# Fitting a nanobody to a Sphingomonas UPF0235 protein

How does a binder grip a surface where small hydrophobic side chains lie among long, charged ones? This site on the UPF0235 protein ASE58_05240, from an unclassified Sphingomonas, offers alanines and valines, neighbouring lysines and an arginine, and a stretch of strand beside its helices.

Target sequence: MRDPFTLDATGATLTIRAIPKASKTAVTGVVALEGDATALGLRVAAPPVDGAANDEVMRFVAKALRVGRGSVTLVAGQTSRLKRLRIVGDAVVLEKALRALLP

Starting nanobody: QVQLVESGGGLVQAGGSLRLSCAASGFTDMMLTMWWYRQAPGKEREWVAAIHLVIDFTWYADSVKGRFTISRDNAKNTVYLQMNSLKPEDTAVYYCNVLVVPSASSAETYWGQGTQVTVSA

Predicted structure:
């Protein structure tokens, strides 16, 4: 199984599978996708207002990785449960923090 | 700098229980995740359980799911591993490990010295 993230010189790209209607935002594990691809599963607690779930996903990921909120942007999946986040930062530090979210 | 001290190991019969502790001291405010690993004689060190200290998420290796529980006491900067239904295969030195992320440009890992767990048939 591949990691749900990739790294490059300026940071990381993380794939999230968001599950709405949660009472609390929480990691649910690593989710298998098609082929050997994976996503980080995330239960999302957000009000039923446009963009709130996306904002909560970005806020939670920034907190979990100890990066500033401005370092995290949504680059795909604005209206999909399968989302891609871009995280700007030191790749070595980000890899360690991302692996700390995985088994 | 962070220092980790494991305790709570010992000799126990198969089917028994032990509770391991990993006490952290030093710059503990910046700890992100703590893991338990174990290493049996002649084997490679293997991951057992983890707790993410910022989001309170826990993970377990398949071999220990349902038998082991990781938890923490924030006031004491201590993480625990409750080990139930112990098997001879669980015999190993158990180590804790912590990832510390003081800033977006710095990450360090620290290991404890280990505590021996021996499970007799």
């Amino acid at each position: 199984m591949r990691d749900p993230f990739t790294l490059d010189a300026t940071g990381a790209t993380l794939t999230i599978r968001a599950i709405p209607k949660a009472s609390k935002t929480a990691v649910t594990g690593v989710v298998a996708l098609e082929g050997d691809a994976t996503a980080l599963g995330l239960r999302v607690a957000a009000p039923p207002v446009d963009g709130a779930a996306n904002d909560e996903v970005m806020r939670f990921v920034a907190k979990a990785l100890r990066v500033g909120r401005g370092s995290v942007t949504l680059v795909a999946g604005q209206t999909s449960r399968l989302k891609r986040l871009r995280i700007v930062g030191d790749a070595v530090v980000l890899e360690k923090a991302l692996r700390a979210l995985l088994p | 700098q962070v220092q980790l001290v494991e305790s709570g190991g010992g000799l126990v019969q198969a089917g028994g229980s032990l509770r391991l502790s990993c006490a952290a001291s030093g710059f503990t405010d910046m700890m992100l995740t703590m893991w338990w690993y174990r290493q049996a004689p002649g084997k490679e060190r293997e991951w057992v359980a983890a707790i993410h200290l910022v989001i309170d998420f826990t993970w377990y290796a398949d071999s220990v799911k349902g038998r082991f529980t990781i938890s923490r006491d924030n006031a004491k900067n201590t993480v625990y591993l409750q080990m139930n239904s112990l098997k001879p295969e669980d015999t190993a030195v158990y180590y804790c490990n912590v990832l510390v992320v003081p800033s977006a440009s710095s990450a360090e890992t620290y290991w404890g010295q280990g505590t021996q767990v021996t499970v007799s048939a």

Every structure and outcome here is computed, and none is confirmed by experiment. Numbering runs sequentially along each chain, not by an antibody scheme. All swaps are in the nanobody, and each variant is built from and compared with the reference, the best design so far.

## CDR1 and CDR3 along the target's last helix

Problem: In CDR1, L32 rests against target R66 and A97, while S106 in CDR3 grazes target V93. For predicted binding, is L32→V + S106→L an improvement or a regression?

Solution: A large regression. No reliable bound arrangement emerges, and this pair cannot tell us which swap is responsible.

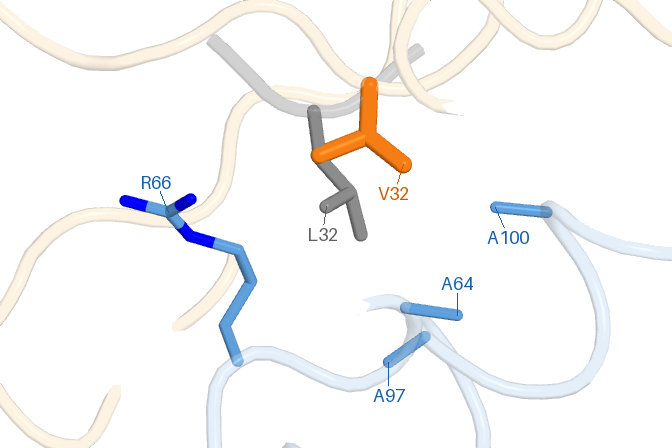
L32→V near target A64, R66, A97 and A100, with the old side chain gray, the new one orange and target residues blue. The close-ups each come from a single predicted structure, whose polar contacts are dashed; only those that persist from model to model count as bonds in the text.

Problem: L99 in CDR3 lies against target K96. With L99→F, is the binder predicted to become less sticky?

Solution: Yes, far less sticky in the prediction, and its placement becomes uncertain. A rigid ring may not fit where leucine does.

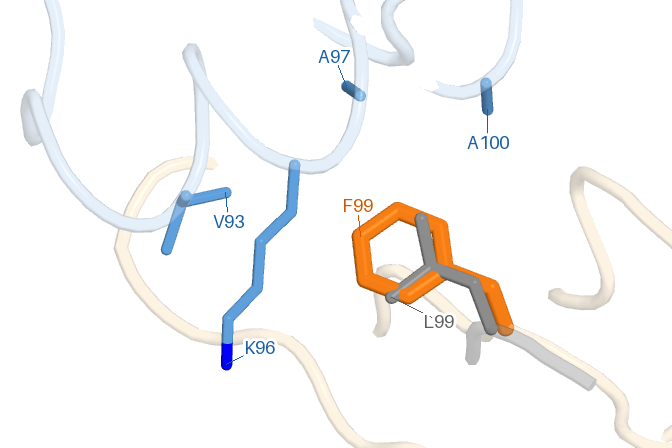
L99→F with target V93, K96, A97 and A100.

Problem: T33 in CDR1 contacts target A100. Does T33→V gain or lose predicted affinity?

Solution: It gains predicted affinity and becomes the reference. V33 still meets A100. Binder W59 shifts from target L101 to A100, and binder W47 loses target P103. Replacing a hydroxyl with a methyl probably suits the nonpolar alanine.

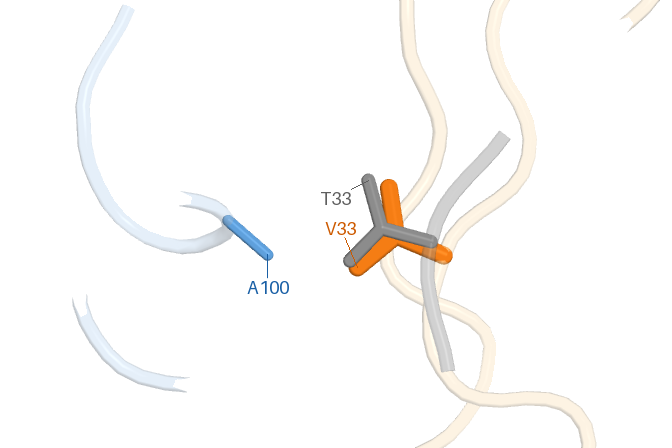
T33→V beside target A100.

Problem: D29 in CDR1 hydrogen-bonds through its backbone to target R66. How would you characterise the modelled effect of D29→W?

Solution: Unfavourable: modelled binding suffers. The backbone bond survives and binder M30 adds another to R66, so the contacts do not explain the loss.

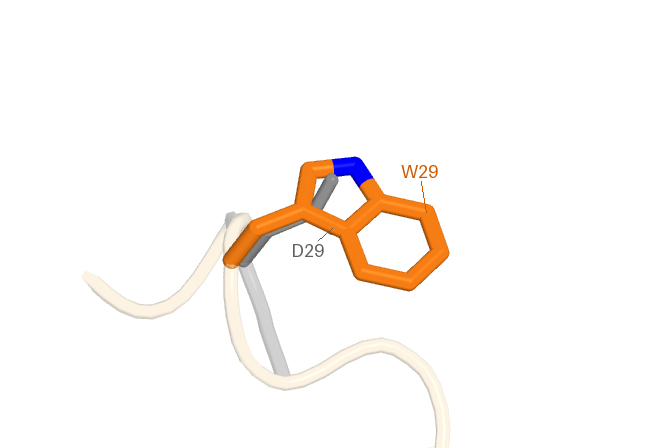
D29→W, with no target residue near enough to draw.

Problem: Return to L32, against target R66 and A97. Is L32→G a predicted improvement or a regression?

Solution: A large regression, with no dependable pose. Glycine removes the side chain and loosens the backbone, and either could unsettle the loop.

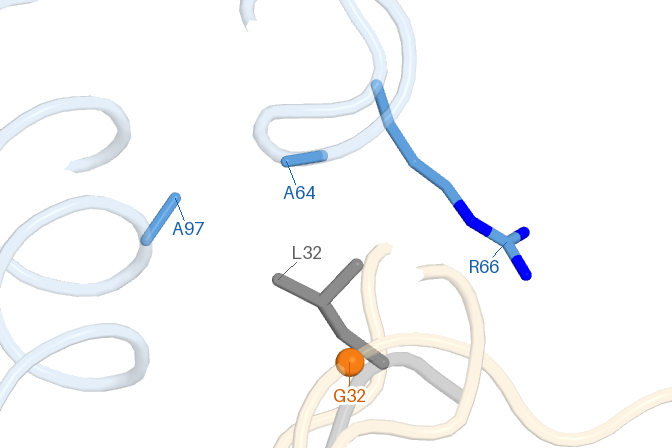
L32→G laid onto the earlier design's pose, with target A64, R66 and A97.

Problem: A104 in CDR3 only brushes target D90 and V93. Does A104→S make the modelled binder less sticky?

Solution: Yes, it is predicted to be much less sticky. S104 holds no consistent target contact, but losing such faint contacts hardly explains so large a drop.

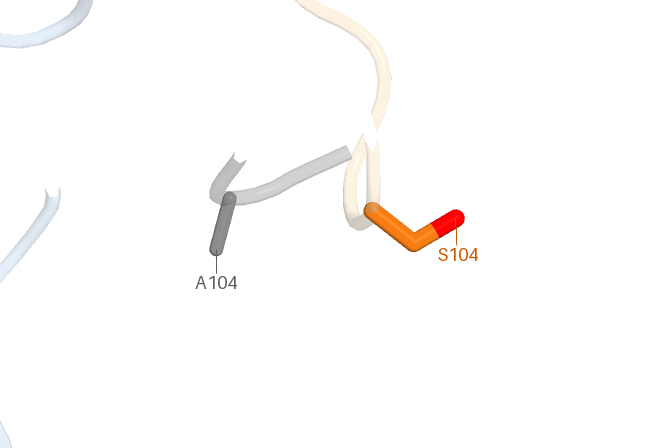
A104→S, with the old binder laid onto the new pose and no target residue near enough to draw.

## The three loops around target A64 and A97

Problem: I55 in CDR2 sits on target F60 and A64. Does I55→V gain or lose computed affinity?

Solution: Neither; computed affinity is about unchanged, and I55 stays. V55 keeps both partners and adds target K63, while binder F57 and W59 reach target L101. Either branched side chain seems adequate.

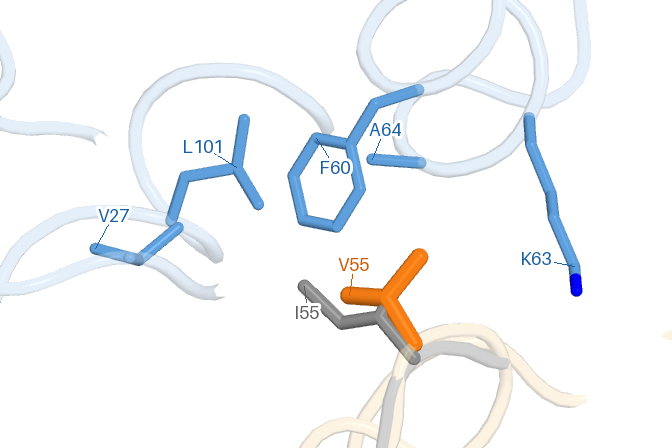
I55→V among target V27, F60, K63, A64 and L101.

Problem: L32 leans on target R66 and A97. What effect on binding do you expect from L32→A?

Solution: Very unfavourable: predicted binding suffers badly, and the nanobody cannot be placed with confidence. A lone methyl is probably too short to replace leucine's packing.

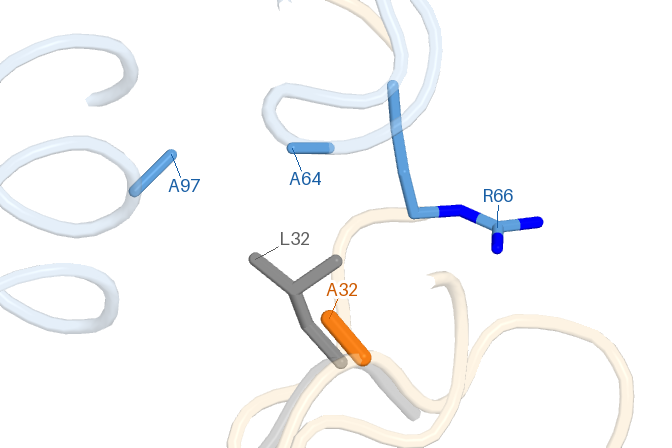
L32→A with target A64, R66 and A97.

Problem: In the reference, M30 in CDR1 skims target R66, and V101 in CDR3 skims target V93. Is M30→S + V101→I an improvement or a regression in predicted binding?

Solution: An improvement, and both swaps enter the reference. S30 remains marginal at R66, whereas I101 settles against target V93 and A97. The extra carbon may fill a gap, though neither swap is tested alone.

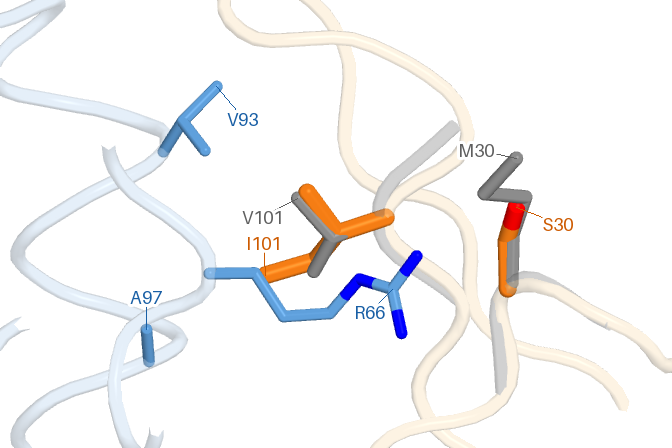
M30→S + V101→I with target R66, V93 and A97.

Problem: In this new reference, L32 still meets target R66 and A97. With L32→G, is the binder expected to become less sticky?

Solution: Yes, far less sticky as modelled. G32 makes no lasting contact, and binder I101 leaves target V93 to pack against R66 and form a backbone hydrogen bond with it. That rearrangement apparently cannot replace leucine.

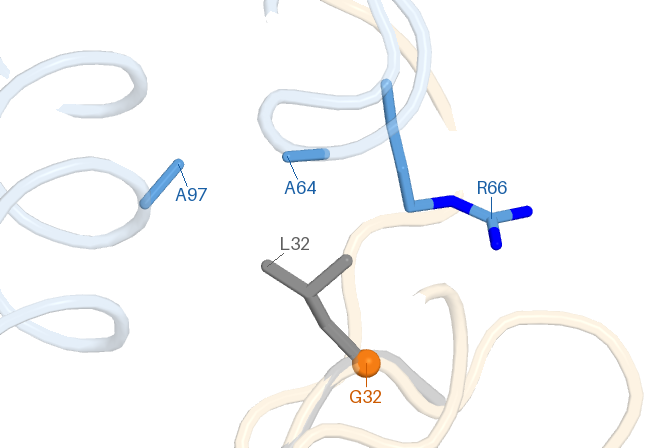
L32→G beside target A64, R66 and A97.

Problem: A104 lies at the fringe of target D90 and V93. Does A104→R gain or lose predicted affinity?

Solution: Neither; predicted affinity holds about level, so A104 stays. Arginine only grazes the same residues, with no salt bridge to D90 evident. Why it is tolerated when serine is not remains unclear.

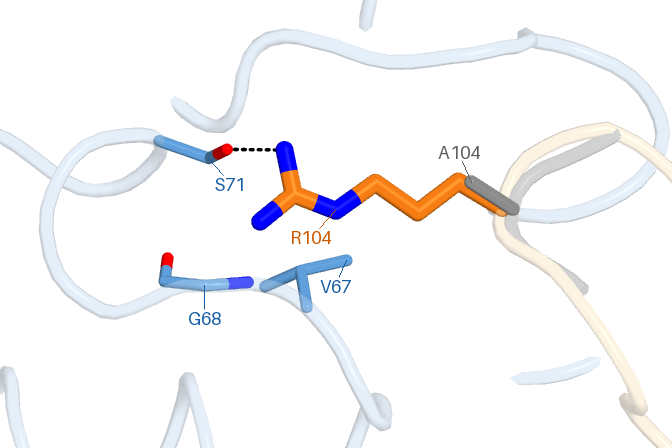
A104→R with target V67, G68 and S71.

Problem: L32 contacts target R66 and A97, and S105 in CDR3 lightly touches target D90 and V93. How would you characterise L32→N + S105→L?

Solution: Strongly unfavourable for computed binding, with no trustworthy pose. A polar amide may be a poor substitute for leucine, but its effect cannot be separated from that of S105→L.

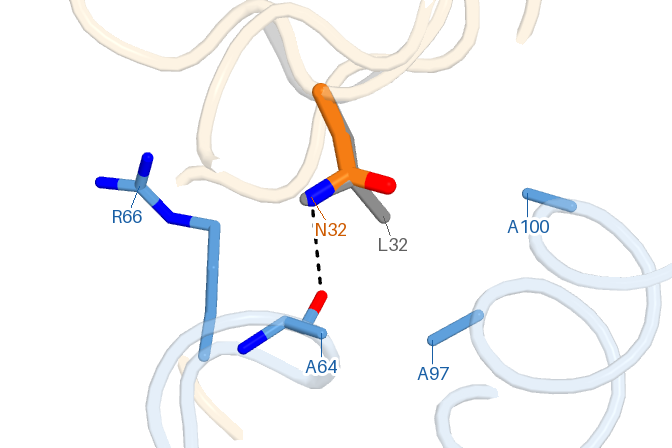
L32→N near target A64, R66, A97 and A100.

Problem: Consider L32 on target R66 and A97 again. For modelled binding, is L32→F an improvement or a regression?

Solution: A regression. F32 keeps both partners and adds target L65, and binder I101 reaches R66. However, binder H52 loses its packing and hydrogen bond with target A64. The bulky ring may disturb the neighbouring fit.

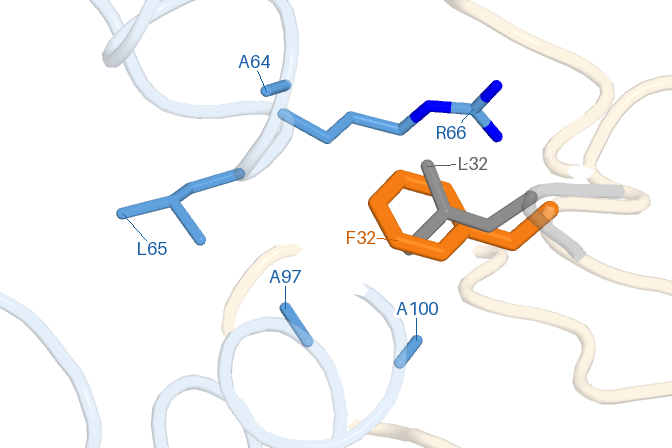
L32→F among target A64, L65, R66, A97 and A100.

## The strand at target V27 and the loops at R66 and D90

Problem: F57 in CDR2 rests on target V27, in a strand. Does F57→Q leave the binder less sticky in the prediction?

Solution: No, it is predicted to be stickier, and it becomes the reference. Q57 keeps the packing and hydrogen-bonds to the V27 backbone, although binder W59 loses target A100. The gain probably comes from that bond, which a phenyl ring cannot supply.

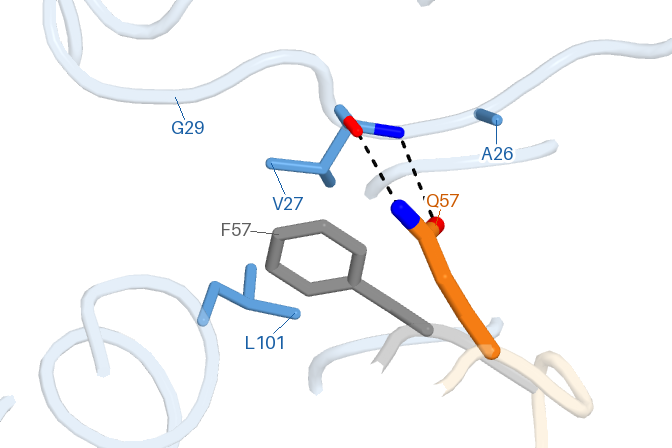
F57→Q with target A26, V27, G29 and L101.

Problem: L32 remains against target R66 and A97. Does L32→M gain or lose expected affinity?

Solution: Neither; expected affinity is much the same, and leucine stays. M32 keeps both contacts and adds target L65, while the backbones of binder S30 and M31 bond to R66. Binder H52 gives up target A64, hydrogen bond included, for target A100. Flexible, nonpolar methionine seems able to stand in for leucine, with gains offsetting losses.

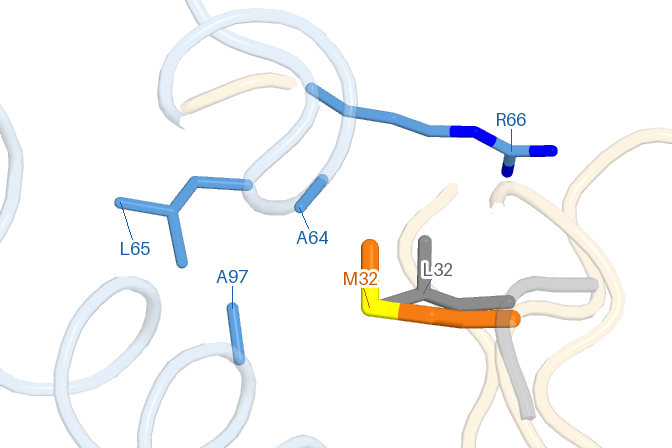
L32→M beside target A64, L65, R66 and A97.

Problem: S105 has only glancing contact with target D90 and V93. What is the predicted effect of S105→V?

Solution: Neutral: predicted binding is essentially unaltered, and serine is kept. Valine touches the same pair just as lightly, probably burying too little surface to matter.

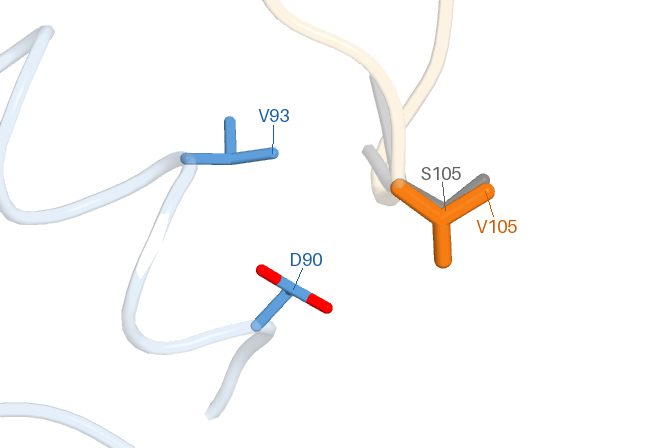
S105→V with target D90 and V93.

Problem: Its neighbour A104 also just reaches target D90 and V93. Is A104→V a computed improvement or a regression?

Solution: Neither; it performs on par, and the reference stands. V104 brushes those residues and target R66, apparently without useful packing.

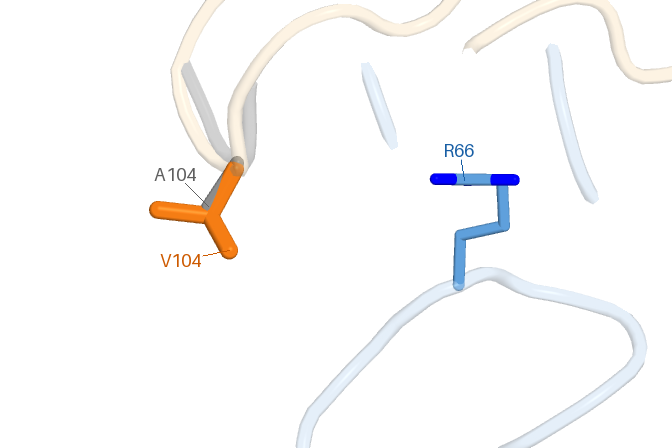
A104→V near target R66.

## The whole interface

The best design carries M30→S + T33→V + F57→Q + V101→I. It is predicted to bind far better than the start, with a confidently modelled interface.

Final sequence: QVQLVESGGGLVQAGGSLRLSCAASGFTDSMLVMWWYRQAPGKEREWVAAIHLVIDQTWYADSVKGRFTISRDNAKNTVYLQMNSLKPEDTAVYYCNVLVIPSASSAETYWGQGTQVTVSA

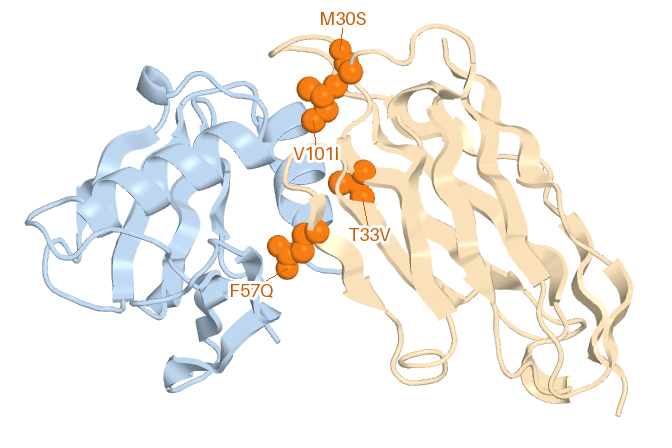
The final complex, with the target pale blue, the binder pale orange and side chains that differ from the start as orange spheres.

What does this target want? The predictions favour nonpolar side chains of fitting size along its last helix: V33 and W35 on target A100, L99 on target K96, I101 on target V93 and A97, and A107 on target V93. Binder position 32, against target R66 and A97, does best with leucine or methionine.

In CDR2, they favour isoleucine or valine at 55 over target F60 and A64, with polar side chains where target backbone is within reach: H52 for target A64 and Q57 for target V27. Binder V54 lies against target K63 and R66, and binder W47 and W59 cover target P103.

They argue against glycine or alanine at binder position 32, phenylalanine at 32 or 99, tryptophan at 29 and serine at 104. Larger side chains at the lightly engaged positions 104 and 105 bring no predicted gain.